Researcher: The target is an HTH tetR-type domain-containing protein from Micrococcales.

Target sequence: MARLPIAVRRLEILEGAMLALKERGLADLRIKDIADASGASTATIHYHFSDLGELLLSVHDLATDRFARARVDLVATEPDAREKLRLLAATGLPVDEHDALVSALYELHSLHRKYPTHKRLVKLLFDQQVDLYAAVFEIGVAQGHFTLTRPARDLAALAVALEDAFGLHITSESGSITVPSAQRLLGVFLAEATGCDIEVAP

Starting nanobody, numbered sequentially like the target: QVQLQESGGGLVQPGGSLRLSCAASGSVSRILGMGWYRQPPGKQREWVATIRSNGKLNYADSVKGRFAISRDNAKNTVYLQMNDLKPEDTAVYYCNAGMKYESSWGQGTQVTVSS

Modelled complex:
Amino acid sequence: MARLPIAVRRLEILEGAMLALKERGLADLRIKDIADASGASTATIHYHFSDLGELLLSVHDLATDRFARARVDLVATEPDAREKLRLLAATGLPVDEHDALVSALYELHSLHRKYPTHKRLVKLLFDQQVDLYAAVFEIGVAQGHFTLTRPARDLAALAVALEDAFGLHITSESGSITVPSAQRLLGVFLAEATGCDIEVAP
Amino acid sequence: QVQLQESGGGLVQPGGSLRLSCAASGSVSRILGMGWYRQPPGKQREWVATIRSNGKLNYADSVKGRFAISRDNAKNTVYLQMNDLKPEDTAVYYCNAGMKYESSWGQGTQVTVSS
């Protein structure tokens, strides 16, 4: 291993793995592809991870944590529920069709059928996003800004379902939906759900 | 990645002022907002102020009216002007840059308000 700290090198390998996973897909992914994408040797990768399965679990854990944590932190710095909701809508979709983190989450989702560790991460991410939306909806009601058309948790599940479905289509490059059009449609849903004019900025 | 470097901490008397600086480098185009958190002795880290990439400012109630956050886009630097400092403002102050999937933290700078 070069002179980089162990934690920094491990993270670089995991980030390279997300890129390689997007390029190759889960079924065709090999350690060599990750080495190429991360700039690490295969020997360096084996120093950090005993096998591809351990590496993929670490990728799934990192991607789940990154998707959820940044949203929670950003929302926490905005006291107004209307702005909290705009921030959620702006951050719930892929950056673009080449978003390696979101693509990795979709690829790794398939492992839930065989591996309980991956199944738990799939459930965790969904539950965290629903909890976050539900909390913001309830805060907005308490602030006097929102009048909800349905129970907060139901609307939250619908919002997350829209994010997940739009994200899938965006990263599949289907052409049927783009990031701006998905942002607009999510904003339309949120405005109707809350009775509050929610504009999602690009 | 984004790297953050804080400066400007120190010892100041109650009622005094300090100005903290935080310079960002690296993938700065990915930053959605920058801000300040603080960790008082024996307490959990708490949010202080944020400036979003669109210029919107937000402050915690405990500092509103006394602290001002600002940004120099050319230098990718965020400032926290702290006025009318009180002993309860004593903390390690951390700069934060929030991105879509991650955040970066500075190493922290100590602010001590004491006679």

All structures and binding effects here are computational predictions, with no experimental measurements behind them.

Researcher: Binder L32 in CDR1 grazes target L74 and T91, K56 in CDR2 pairs with target E78, and Y101 in CDR3 lies against target F67 and L101 and hydrogen-bonds to D99. Where does L32N, K56N, Y101W stand against the parent sequence?

Modeller: Far behind in predicted binding, with no reliable pose. Losing a positive charge and the tyrosine hydroxyl may both hurt.

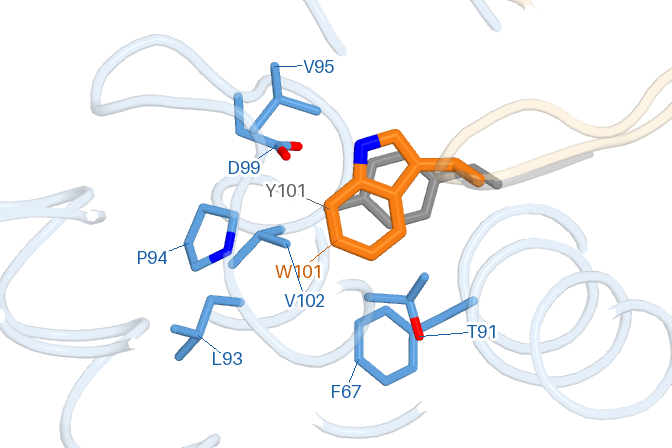
Y101W overlaid on the parent pose near target F67 and D99, with the old side chain gray, the new orange and target residues blue. In every panel, a dashed line is a polar contact in that particular model; the discussion ignores those that don't recur across predictions.

Researcher: Binder N58 in CDR2 hydrogen-bonds to target E78 and touches P79. What's the binding outcome of K56R, N58R and Y101F?

Modeller: A large predicted reduction, without a trustworthy pose. Phenylalanine cannot hydrogen-bond to target D99, though the arginines could also be responsible.

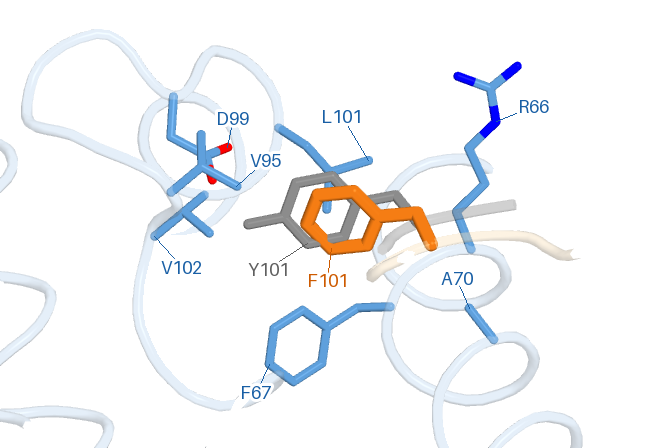
Y101F near target F67, D99 and L101.

Researcher: Binder K100 in CDR3 hydrogen-bonds to the backbone of target T91 and L93. Is binding up, down or flat with K100N and Y101F?

Modeller: Sharply down in the prediction, and the placement is uncertain. Asparagine may be too short to reach that backbone, and the hydroxyl is missing again.

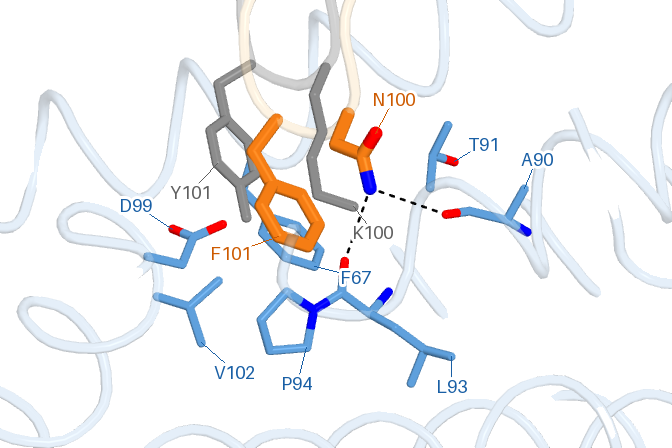
Y101F and K100N near target T91, L93 and D99.

Researcher: Will L32Y and N58R, changing the light contact with target L74 and the bond to E78, let the binder engage more strongly?

Modeller: No, far less strongly, by prediction. No dependable pose emerges to explain it, although Y101 is intact.

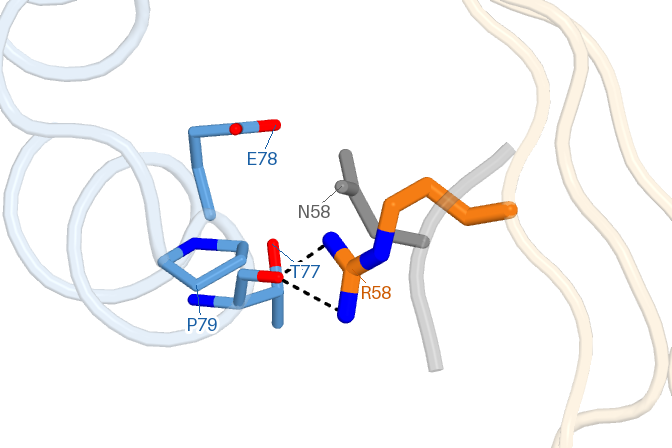
N58R near target T77, E78 and P79.

Researcher: N58Y and K100N replace the partners of target E78 and the T91 and L93 backbone. Where does this variant stand?

Modeller: Far behind the parent sequence as modelled, with no settled pose. Disturbing hydrogen bonds in both loops may be too costly.

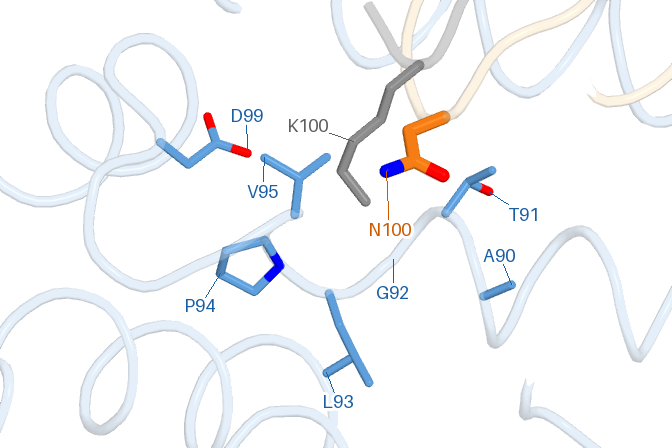
K100N near target T91, L93 and V95.

Researcher: Binder L57 in CDR2 has no lasting target contact. What comes of L57I with N58R and K100H at those same hydrogen-bonding positions?

Modeller: A predicted reduction, though plain rather than large. The pose is too uncertain to suggest a cause.

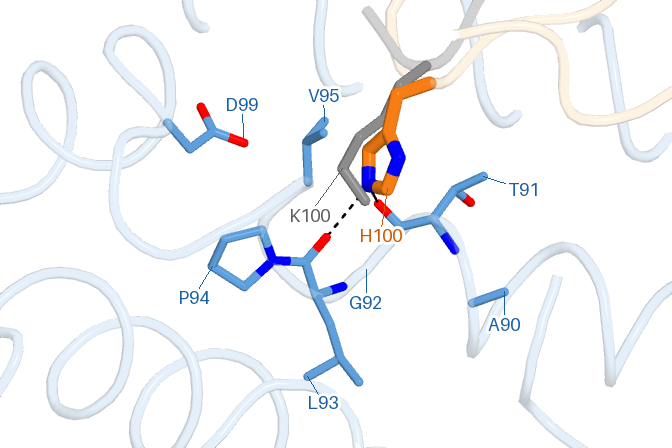
K100H near target T91, L93 and V95.

Researcher: K100Y and Y101M change the residues facing target V95 and D99, while S103N changes a CDR3 residue with no steady contact. Up, down or flat?

Modeller: Far down in computed binding, with no credible pose. Plausibly the loop misses its lysine's hydrogen bonds or its aromatic ring at 101.

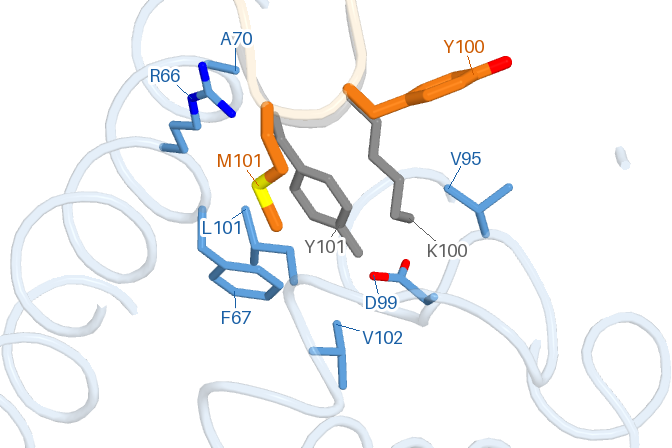
Y101M and K100Y overlaid on the parent pose near target F67, V95 and D99.

Researcher: Binder R52 in CDR2 and K56 form salt bridges with target E83 and E78, and M99 in CDR3 brushes target A70. Will R52Y, K56Y and M99V strengthen binding?

Modeller: No, it is predicted to be much weaker, with no firm placement. Removing two positive charges facing an acidic patch is a likely reason.

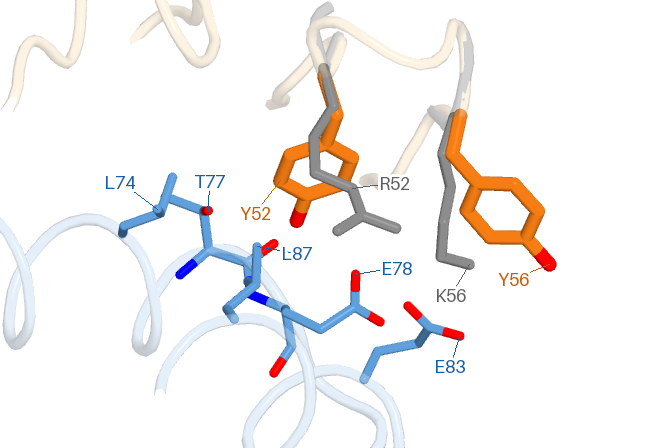
K56Y and R52Y overlaid on the parent pose near target E78 and E83.

Researcher: R52L, K100M and Y101L replace the partners of target E83, the T91 and L93 backbone, and D99. How does that compare?

Modeller: Far behind in the prediction, again without a reliable pose. These hydrophobic side chains cannot reproduce the old polar bonds, which probably matters.

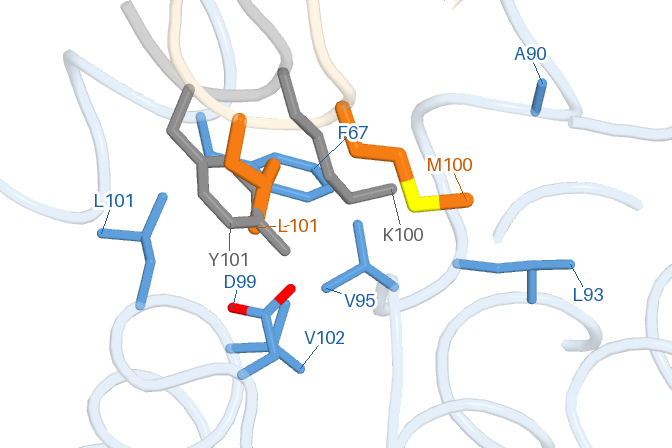
Y101L and K100M near target L93, V95 and D99.

Researcher: What's the outcome of L32Y, N58R and K100H together, at the contacts with target L74, E78 and the T91 and L93 backbone?

Modeller: A large predicted improvement, making this the parent sequence. The pose shifts. Binder Y32 rests against target L87, T91 and P202, R58 forms a salt bridge with E78, and H100 keeps both backbone bonds. Binder R52 and K56 lose their salt bridges, and R52 approaches the like-charged target R86.

L32Y with N58R fared poorly, so histidine makes the difference in that background. Yet it did not help enough alongside L57I and N58R. I infer that the replacements depend on each other, with the larger ring at 32 adding packing.

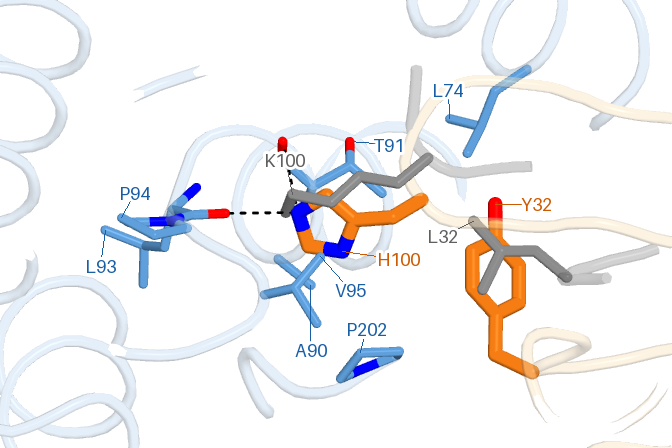
K100H and L32Y near target T91, L93 and P202.

Researcher: Binder R52 now hydrogen-bonds to the backbone of target P202, H100 to that of T91 and L93, and Y101 to D99. Up, down or flat for R52L, H100D and Y101R?

Modeller: Steeply down as predicted, with no dependable pose. Aspartate is probably a poor partner for backbone carbonyls, but all three contacts change at once.

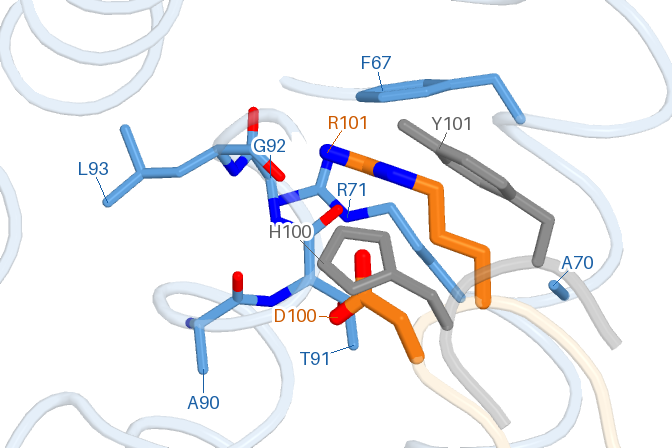
Y101R and H100D overlaid on the parent pose near target F67, T91 and L93.

Researcher: Binder Y32 touches target L87, T91 and P202, L57 has no steady partner, and R58 pairs with E78. Will Y32L, L57I and R58S bind more strongly?

Modeller: No, less strongly in the model. The pose moves, with binder L32 only skimming target L74 and T91, and S58 hydrogen-bonding to E78. Binder R52 trades P202 for salt bridges with E78 and E83, apparently too little compensation for the smaller side chains.

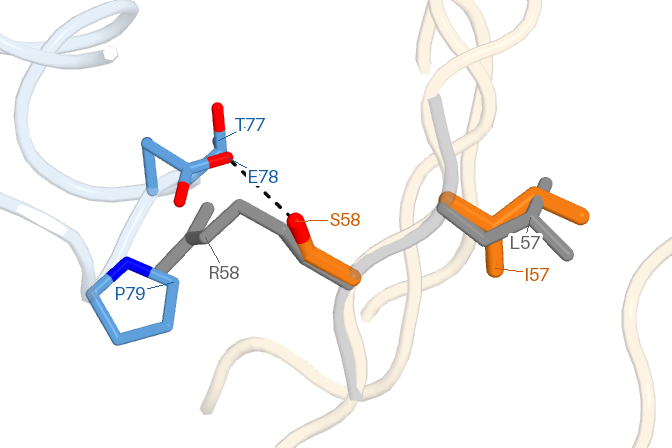
R58S and L57I near target E78 and P79, with the old binder overlaid on the new pose.

Researcher: Neither binder L57 nor S103 contacts the target consistently. Where does L57I with S103T stand?

Modeller: Ahead in predicted binding, so both are carried forward. Binder T103 nestles against target D73 and L74, while I57 still has no steady partner. Threonine's extra methyl group may supply useful packing, although its effect is not isolated.

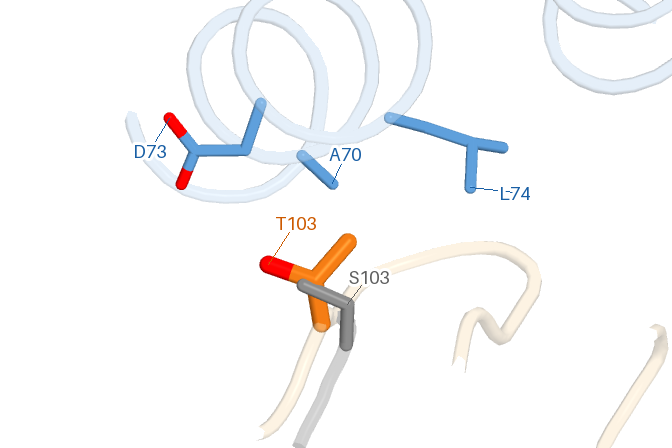
S103T near target A70, D73 and L74.

Researcher: Binder Y32 now leans on target P202, while G98 and E102 in CDR3 graze target L74 and A70. What's the outcome of Y32L, G98D and E102D?

Modeller: A large predicted reduction. The new residues keep those partners, but the pose shifts and binder framework residues Y37 and W47 lose target T77 and P79. A new salt bridge from binder R30 to target D96 does not rescue it. Pressing a charged aspartate against hydrophobic target L74 may be part of the cost.

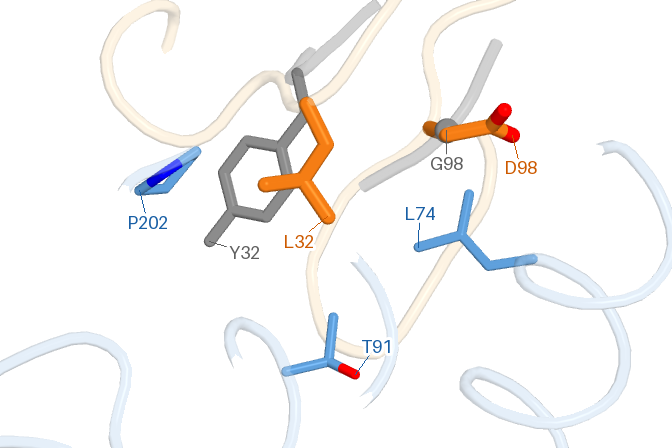
Y32L and G98D near target L74, T91 and P202.

Researcher: Binder R58 pairs with target E78, while M99 and E102 lightly touch L74 and A70. Up, down or flat for R58Y, M99V and E102M?

Modeller: Far down in the prediction, with no convincing pose. Losing the salt bridge is a plausible cause, though the other replacements may contribute.

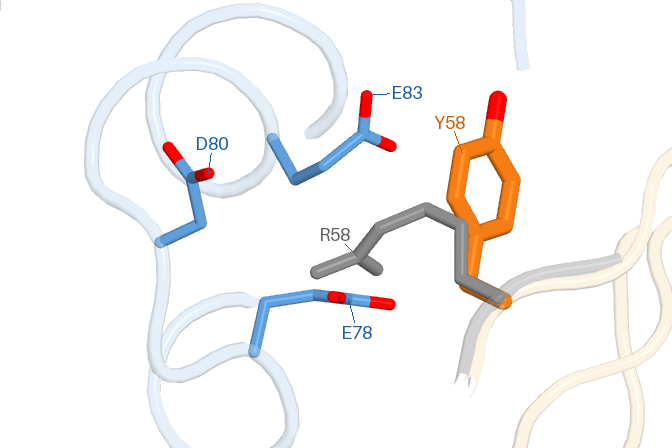
R58Y overlaid on the parent pose near target E78, D80 and E83.

Researcher: Binder R52 lies against target R86, pairs with E199 and bonds to the P202 backbone, and T103 touches D73 and L74. Will R52L and T103S strengthen binding?

Modeller: No, the prediction is much weaker and the pose unreliable. Serine at 103 worked in earlier parent sequences, so I suspect R52L. The arginine's polar bonds seem to outweigh any repulsion from target R86.

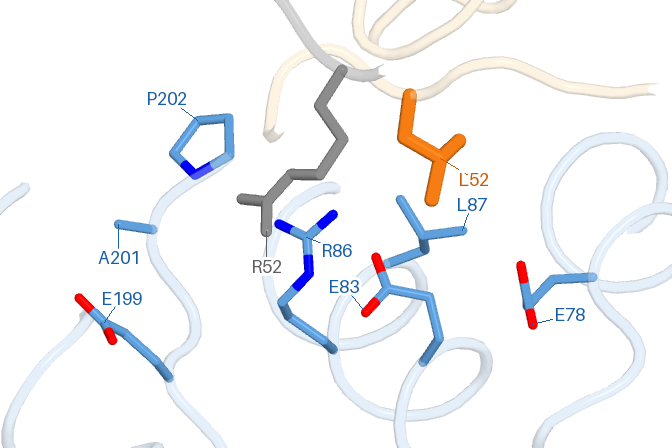
R52L near target R86, E199 and P202.

Researcher: Binder R30 and I31 in CDR1 have no steady contacts, and M99 skims target L74. Where does R30S, I31A, M99G stand?

Modeller: Ahead as modelled, and it becomes the parent sequence. Binder S30 has no steady partner, A31 brushes target P202, and G99 still grazes L74. Meanwhile binder Y32 gains packing against target L74, A90 and T91. Smaller neighbours may let its ring settle in, though no single replacement can be credited.

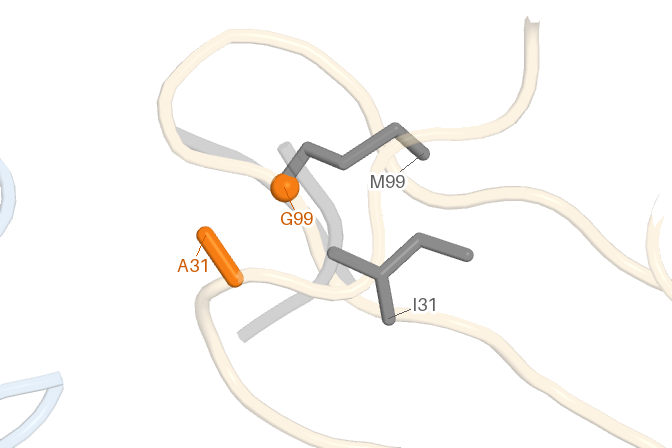
M99G and I31A, with no target residue close enough to be drawn.

Researcher: Binder A31 brushes target P202, Y32 covers L74, A90, T91 and P202, and H100 bonds to the L93 backbone. What's the outcome of A31I, Y32L and H100R?

Modeller: A large predicted reduction. Binder R100 bonds to the backbone of target T91, L93 and P94, but L32 makes only glancing contacts, I31 has no steady one, and R52 loses its bond to P202. Extra hydrogen bonds apparently cannot offset those losses.

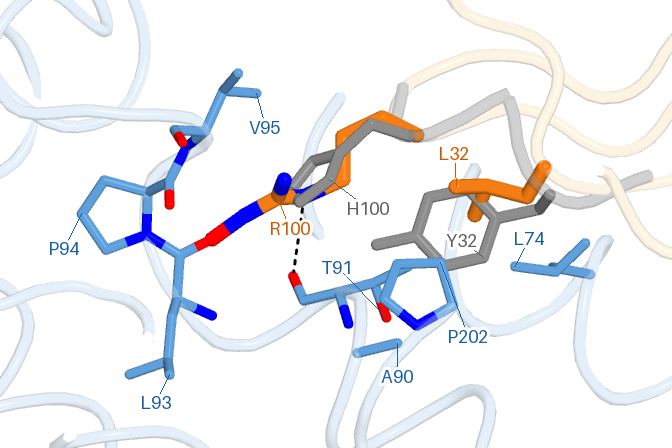
H100R and Y32L near target L74, T91 and L93.

Researcher: Which design comes out best overall?

Modeller: The one carrying R30S, I31A, L32Y, L57I, N58R, M99G, K100H and S103T. It has a confidently modelled interface and is predicted to bind far better than the start.

Final sequence: QVQLQESGGGLVQPGGSLRLSCAASGSVSSAYGMGWYRQPPGKQREWVATIRSNGKIRYADSVKGRFAISRDNAKNTVYLQMNDLKPEDTAVYYCNAGGHYETSWGQGTQVTVSS

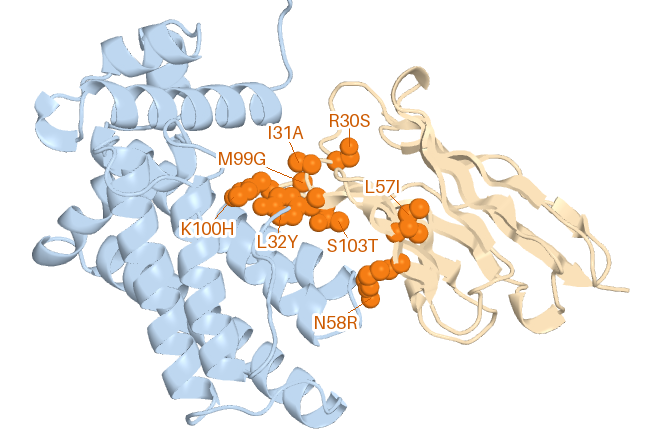
The final complex, with the target pale blue, the binder pale orange and side chains that differ from the start as orange spheres.

Researcher: What does this target want from a binder?

Modeller: The predictions favor tyrosine at binder position 32, spanning target L74, A90, T91 and P202, together with small residues at 30, 31 and 99. They favor positive side chains in CDR2, with R58 facing target E78, and R52 and K56 facing E199. In CDR3 they favor H100, bonding to the target's L93 backbone, and Y101, whose ring lies against target R66 and L101 while its hydroxyl reaches D99. Binder framework residues Y37, W47 and W105 support this at target T77 and P79.

They disfavor variants that replace Y101, remove the charge at 52 or 58, or return 32 to leucine. Every variant changes several residues, so these preferences are best read as combinations.